Designing a minibinder against an Acidobacteriota anti-anti-sigma factor

Our target is an anti-anti-sigma regulatory factor (antagonist of anti-sigma factor) from Acidobacteriota.

Target sequence: MERLPSGGRQEPPGMTEAAVVYAGNYLNRLSGERIERECRLRLEAGCRTLIVNFRDTELVNSIGISILLGIIDIAQQYNASVTFAEVNAQTAALFEMLGLTRYVSLVQGESATNGPRPIWPMDC

Starting binder: GFTEEDIEEFLRRFEEKFKKFMKRFDELQKELEELLENGDGDDEEIEKLIEKLDKFEEYMLKELREFHRELREMERELERERRFRRFQ

Modelled complex:
């Protein structure tokens, strides 16, 4: 018995529900590894829409960002989409400067920042 | 064998390298902004600088991916070493 593919068919709601994973206050090696583990588990369970929410994220470091790229690569292997949501203006500018927006949808948060350009965090 | 200290040194070296890269990228971006703001740069000069920034971006993304891959390998090796020591 062969299953017929259905071009244009909508996926069942439970199978396409977005998985939301929160980055936390400081995106670094530890929080990044937690997020990666959560995203991998959700993908293995069949989720194909990942949202990494940066609502509370005040700082990011390069190791955390490197892990985000790993998450993007894992999601691509599962044909899943990744969105970075509620990213404040400073973090969004950093992600754009690094070119991450080539690979993920980025939705900026309501944070009203008119400050200077983002500066790479020094606390690692 | 691998220890947590080996991973920590790898992370420190990566952070140092990335900081230097971001400084240079920021300098190039400021140079481009000055050319565009003053209107004195010719189109060829501006295009070359944009291309250089694009290549820096590509290089940085490649480095970030390589560091993530290496970090995962080092973590797996550390876990293997910890299991081996528990059974000694």
């Amino acid at each position: 018995m062969e299953r017929l593919p259905s071009g244009g068919r909508q996926e069942p709601p439970g199978m396409t529900e977005a998985a939301v994973v929160y980055a936390g206050n400081y995106l670094n090696r530890l929080s990044g590894e937690r997020i990666e583990r959560e995203c991998r588990l959700r993908l293995e369970a069949g989720c194909r829409t990942l949202i990494v929410n940066f609502r509370d994220t005040e700082l990011v470091n390069s190791i955390g960002i490197s892990i985000l790229l790993g998450i993007i690569d894992i999601a691509q292997q599962y044909n899943a989409s990744v969105t970075f949501a509620e990213v404040n203006a400073q973090t969004a500018a950093l992600f754009e400067m690094l070119g991450l927006t080539r690979y993920v949808s980025l939705v900026q948060g309501e944070s009203a920042t008119n400050g200077p350009r983002p500066i790479w965090p020094m606390d690692c | 064998g691998f220890t947590e200290e080996d991973i920590e040194e790898f992370l420190r070296r990566f952070e140092e390298k990335f900081k230097k890269f971001m400084k240079r990228f920021d300098e190039l971006q400021k140079e481009l902004e000055e050319l565009l703001e003053n209107g004195d740069g010719d189109d060829e000069e501006i295009e070359k600088l944009i291309e250089k920034l694009d290549k820096f971006e590509e290089y940085m993304l490649k480095e970030l991916r390589e560091f993530h891959r290496e970090l995962r390998e080092m973590e797996r090796e550390l876990e293997r070493e910890r299991r081996f020591r528990r059974f000694q």

Every structure and binding outcome here is calculated, and none is measured.

We begin with tyrosine in place of the binder's Leu71, which just grazes the target's Arg29, Glu33, Ile63 and Ile67. This mutant is predicted to bind worse than the start. The calculation finds no reliable placement for it, so we can only guess that the ring is too bulky.

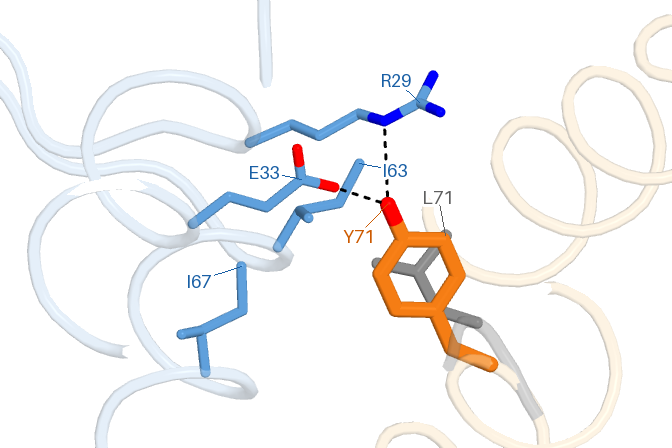
Tyrosine in place of Leu71 near target Arg29, Glu33, Ile63 and Ile67, with the old side chain gray, the new one orange and the target's residues blue. These views use one predicted model apiece and draw its polar contacts as dashes; the text counts only contacts that most of the models share.

Next come arginine in place of Phe14 and phenylalanine in place of Leu64. The old binder residues rest on the target: Phe14 on Ser62, and Leu64 on Ser66 and Leu69, with a backbone hydrogen bond to Ser66. The calculation disfavors the pair. Its position is uncertain, and either the added charge or the added bulk could be responsible.

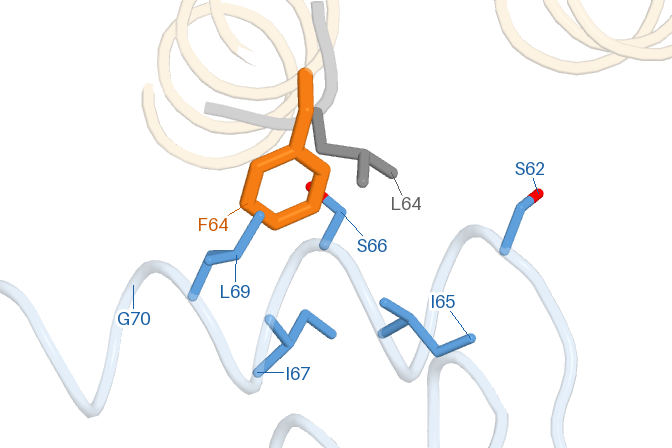
Phenylalanine in place of Leu64, overlaid on the earlier pose, near target Ile65, Ser66 and Leu69.

Now take serine in place of Phe25, which touches target Met97, and glutamine in place of Arg65, which lies against target Leu69 and forms a salt bridge with target Asp73. The mutant scores below the start. We get no dependable structure, although a neutral glutamine cannot keep that salt bridge.

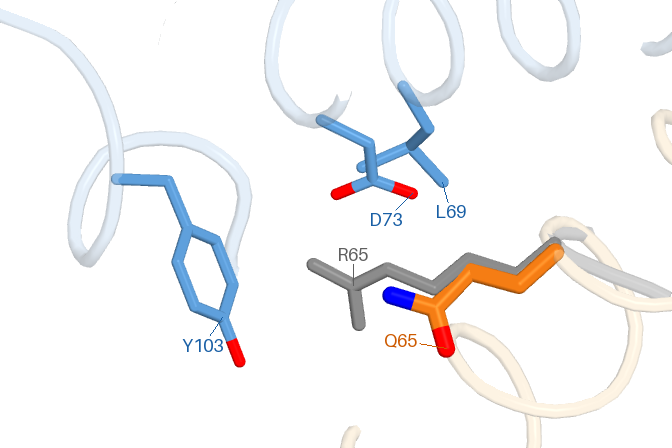
Glutamine in place of Arg65, overlaid on the earlier pose, near target Leu69, Asp73 and Tyr103.

The binder's Glu15 hydrogen-bonds to target Asn61 and Ser62 and touches Ile63, while its Gln29 leans on target Arg117. With leucine in place of Glu15 and tyrosine in place of Gln29, predicted binding is worse. The arrangement is unresolved, but leucine's side chain cannot make glutamate's hydrogen bonds.

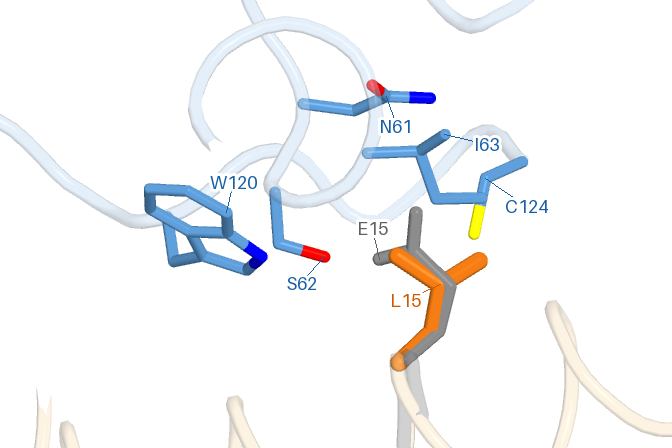
Leucine in place of Glu15, overlaid on the earlier pose, near target Asn61, Ser62 and Ile63.

Leucine in place of Glu15 appears again, now with proline in place of Leu11, which sits against target Arg29 and Ile63. This combination is disfavored, with no trustworthy pose. Proline may distort the first helix, on top of any cost at position 15.

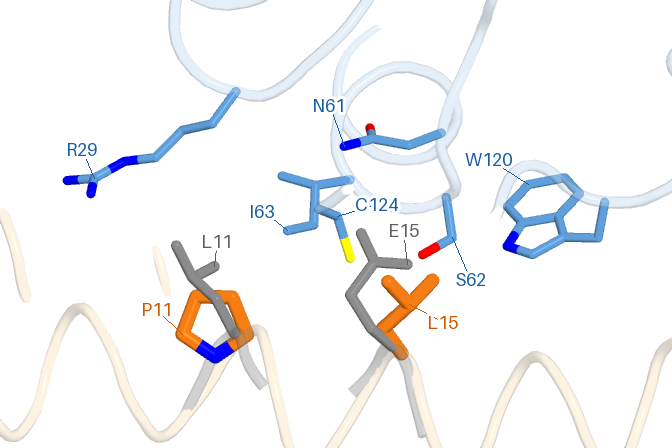
Leucine in place of Glu15 and proline in place of Leu11, overlaid on the earlier pose, near target Arg29, Asn61, Ser62 and Ile63.

Consider tyrosine in place of Arg65, the partner of target Asp73 and Leu69, on its own. It scores below the start and cannot be placed with confidence. Both replacements here remove the positive charge, which suggests that the salt bridge matters.

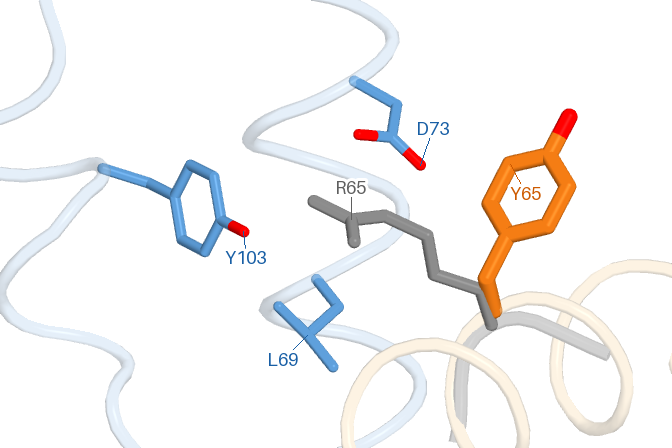
Tyrosine in place of Arg65, overlaid on the earlier pose, near target Leu69, Asp73 and Tyr103.

Around target Ser62, which both old residues contact, we have methionine in place of Phe14 and lysine in place of Glu15. The mutant is predicted to bind worse. Without a clear pose, we cannot separate the lost ring from the reversed charge.

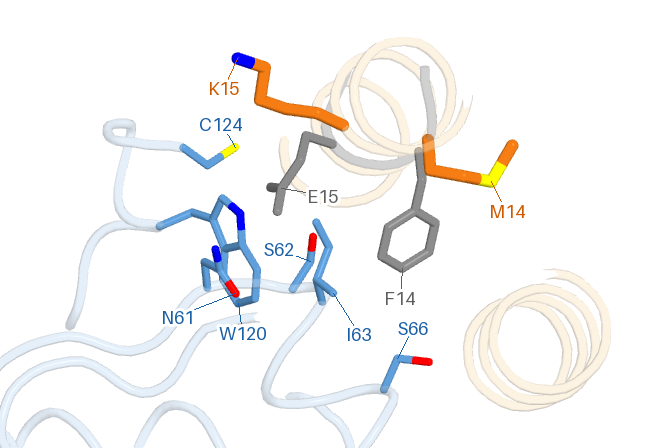
Lysine in place of Glu15 and methionine in place of Phe14, overlaid on the earlier pose, near target Asn61, Ser62 and Ile63.

Then comes valine in place of Glu15, the partner of target Asn61 and Ser62, with glutamate in place of Phe67, which only brushes target Ser66. The calculation disfavors this mutant and leaves its placement uncertain. Leucine, lysine and valine all lack glutamate's ability to accept hydrogen bonds, a plausible common thread, though none is tested alone.

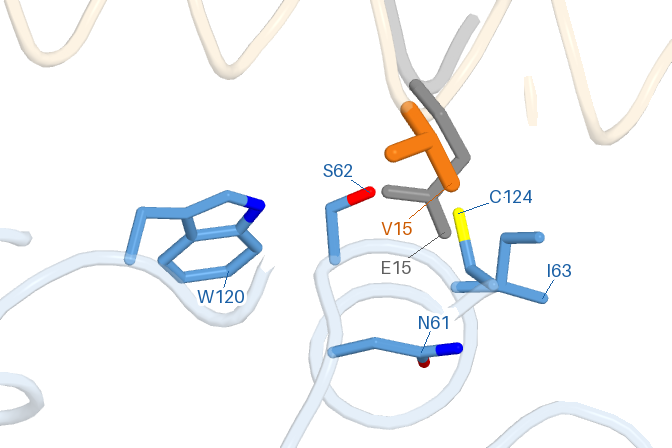
Valine in place of Glu15, overlaid on the earlier pose, near target Asn61, Ser62 and Ile63.

The next mutant has leucine in place of Glu33, isoleucine in place of Glu58 and tryptophan in place of Leu71. The old residues only skim the target, at Arg117, Arg102 and the Arg29 patch respectively. It scores below the start, again without a reliable pose. A large ring at position 71 may be unwelcome, as with tyrosine.

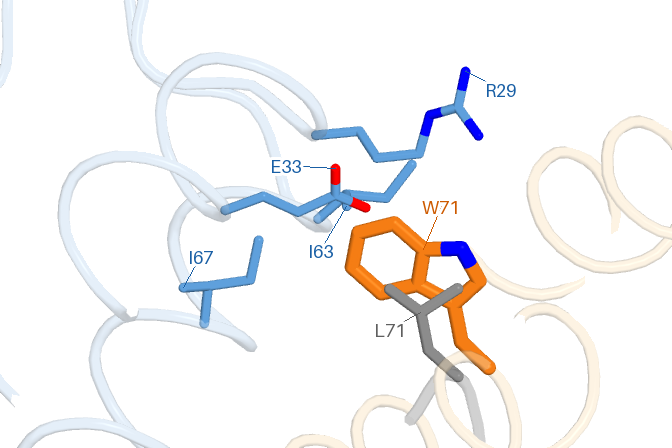
Tryptophan in place of Leu71 near target Arg29, Glu33, Ile63 and Ile67.

Now put glutamate in place of Leu11, against target Arg29 and Ile63, and glutamine in place of Phe25, against target Met97. This mutant is predicted to bind far better and becomes the running best. Both new residues keep those contacts, and Glu11 adds a salt bridge to target Arg29, where binder Ile7 and Leu71 now also pack. Binder Leu64 and His68 lose their backbone hydrogen bonds to target Ser66. The new charge pair is an appealing explanation, but the changes share the credit.

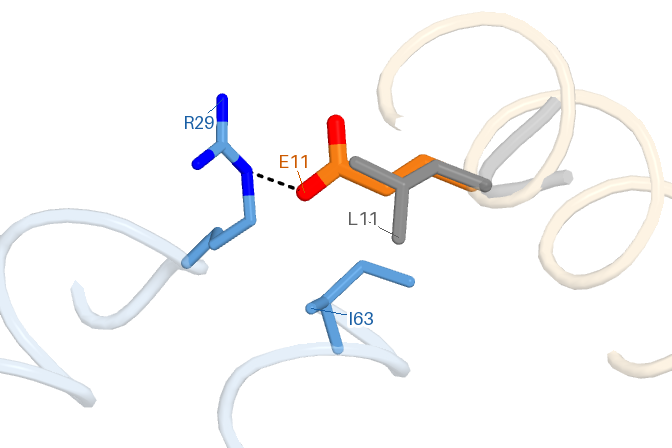
Glutamate in place of Leu11 near target Arg29 and Ile63.

On that background, take glutamine in place of Glu57, which rests on target Leu98 and Gly99, hydrogen-bonds to the Gly99 backbone and forms a salt bridge with Arg102. The calculation favors it, and we carry it forward. Gln57 keeps the packing and hydrogen-bonds to target Arg102 and the Met97 backbone. An amide can donate as well as accept hydrogen bonds, and may be easier to bury than a charge.

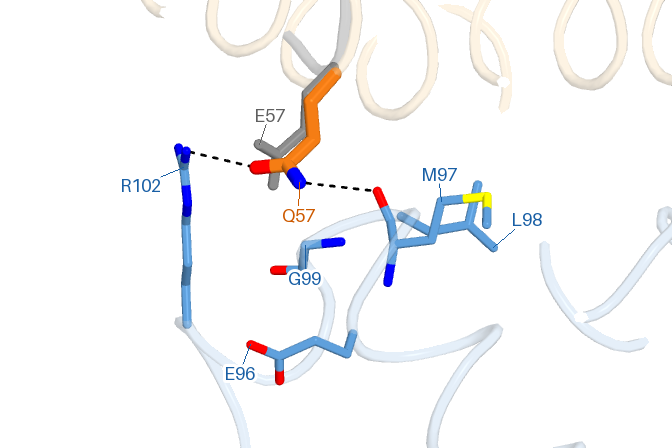
Glutamine in place of Glu57 near target Met97, Leu98, Gly99 and Arg102.

Next we have lysine in place of Glu4, tyrosine in place of Leu61 and isoleucine in place of Glu75. Both glutamates form salt bridges with target Arg29, and Leu61 now touches target Leu98 and Gly99. The mutant scores far below the running best. Lys4 has no lasting contact, Ile75 hardly reaches the target, and binder Ile7 leaves target Arg29, while Tyr61 lies against target Leu69 and Tyr103. Stripping acidic partners from that arginine is a likely cost.

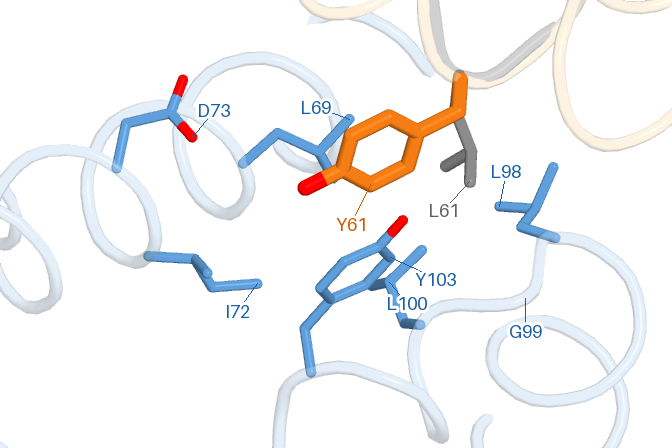
Tyrosine in place of Leu61 near target Leu69, Leu98, Gly99 and Tyr103.

Here are valine in place of Met22, tryptophan in place of Asp26 and methionine in place of Gln57. On the target, Met22 covers Leu94, Met97 and Trp120, Asp26 grazes Arg117, and Gln57 bonds to Met97 and Arg102. The mutant scores about level with the running best, which we keep. Val22 retains only target Leu94, Trp26 brushes target Met97, and Met57 packs without hydrogen bonds. The contacts do not explain why these losses cost so little.

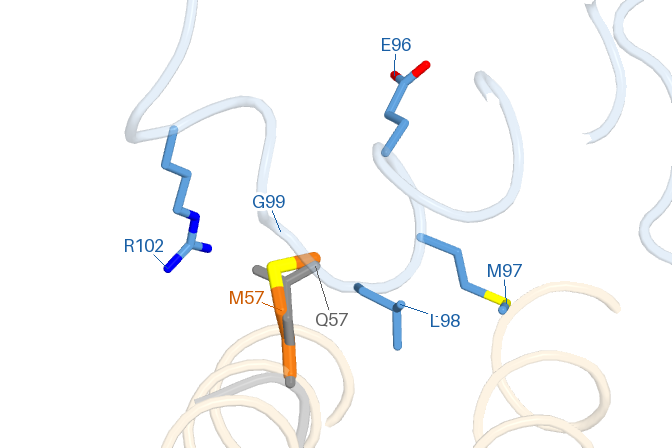
Methionine in place of Gln57 near target Met97, Leu98, Gly99 and Arg102.

The binder's His68 hydrogen-bonds to target Glu36 and lies over Ser66, Ile67 and Gly70. With tyrosine in place of His68, the design is predicted to bind better, giving a new running best. Tyr68 keeps those contacts and also packs against target Glu36, and backbone hydrogen bonds to target Ser66 return at binder positions 64 and 68. The longer ring probably fills this surface better while still offering a polar tip.

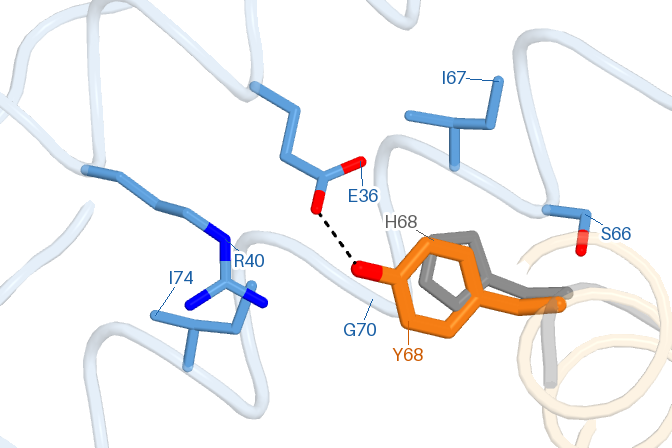
Tyrosine in place of His68 near target Glu36, Ser66, Ile67 and Gly70.

Now combine isoleucine in place of Leu61, alanine in place of Phe67 and lysine in place of Arg72. On the target, Leu61 touches Leu98 and Gly99, Phe67 now rests on Ile63 and Ser66, and Arg72 pairs with Glu36. The calculation favors this mutant, so all its changes stay. Ile61 shifts to target Leu69 and Tyr103, Ala67 makes little contact, and Lys72 keeps the salt bridge. Binder Glu15 trades target Asn61 and Ile63 for bonds to Ser62, Phe18 gains target Trp120, and Glu75 lets go of target Arg29. The helices may be seated better, but no single change can claim the gain.

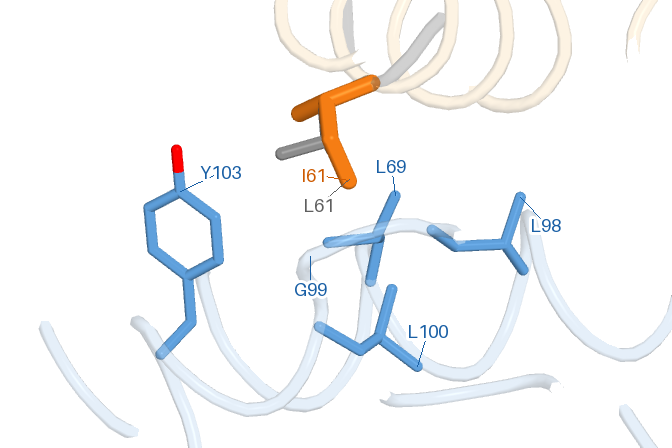
Isoleucine in place of Leu61 near target Leu69, Leu98, Gly99 and Tyr103.

Then take lysine in place of Arg24 and asparagine in place of Gln88, where neither old residue holds onto the target. Predicted binding is essentially unchanged, and the running best stands. The new residues stay clear of the target too, as we might expect of such conservative changes.

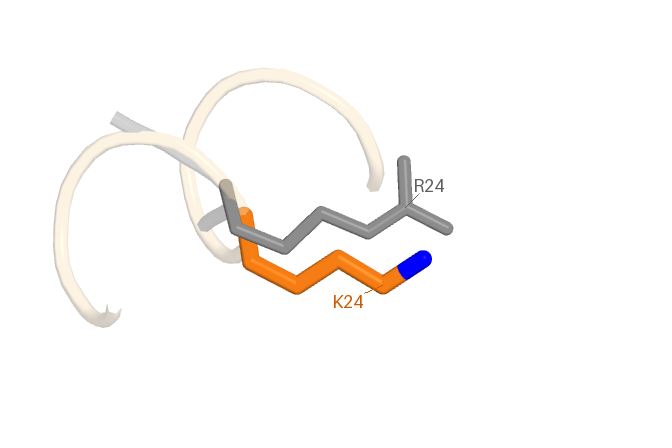
Lysine in place of Arg24, with no target residue near enough to draw.

The best design overall therefore carries Glu11, Gln25, Gln57, Ile61, Ala67, Tyr68 and Lys72. It is predicted to bind far better than the start, with a confidently modelled interface.

Final binder: GFTEEDIEEFERRFEEKFKKFMKRQDELQKELEELLENGDGDDEEIEKLIEKLDKFQEYMIKELREAYRELKEMERELERERRFRRFQ

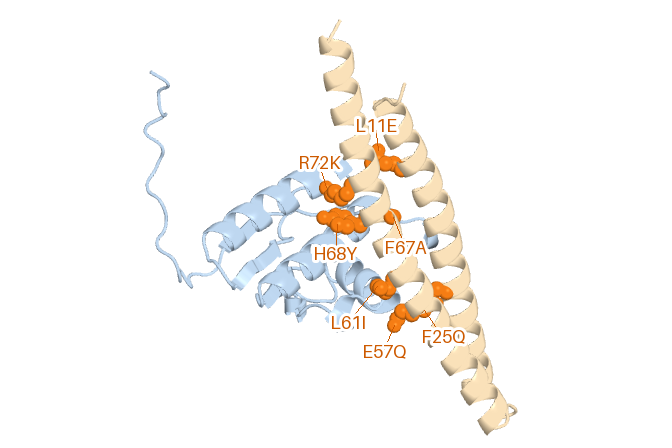
The final complex, with the target pale blue, the binder pale orange and side chains that differ from the start as orange spheres.

So what does this target want? The predictions favor acidic side chains at binder positions 4 and 11 around target Arg29, and glutamate at 15 for target Ser62. They favor positive charges at 65 and 72, facing target Asp73 and Glu36, tyrosine at 68, and glutamine over glutamate at 57. Between these polar anchors, the model keeps binder Phe14, Phe18, Met22, Ile61 and Leu64 as a hydrophobic layer over target Ile63, Ile65, Leu69, Met97 and Leu98, while positions 25 and 67 can do without their rings. The calculations argue against tyrosine at 65 or 71 and, less certainly because those changes come in groups, against proline at 11, replacing Phe14 or Glu15, and taking acidic partners away from target Arg29.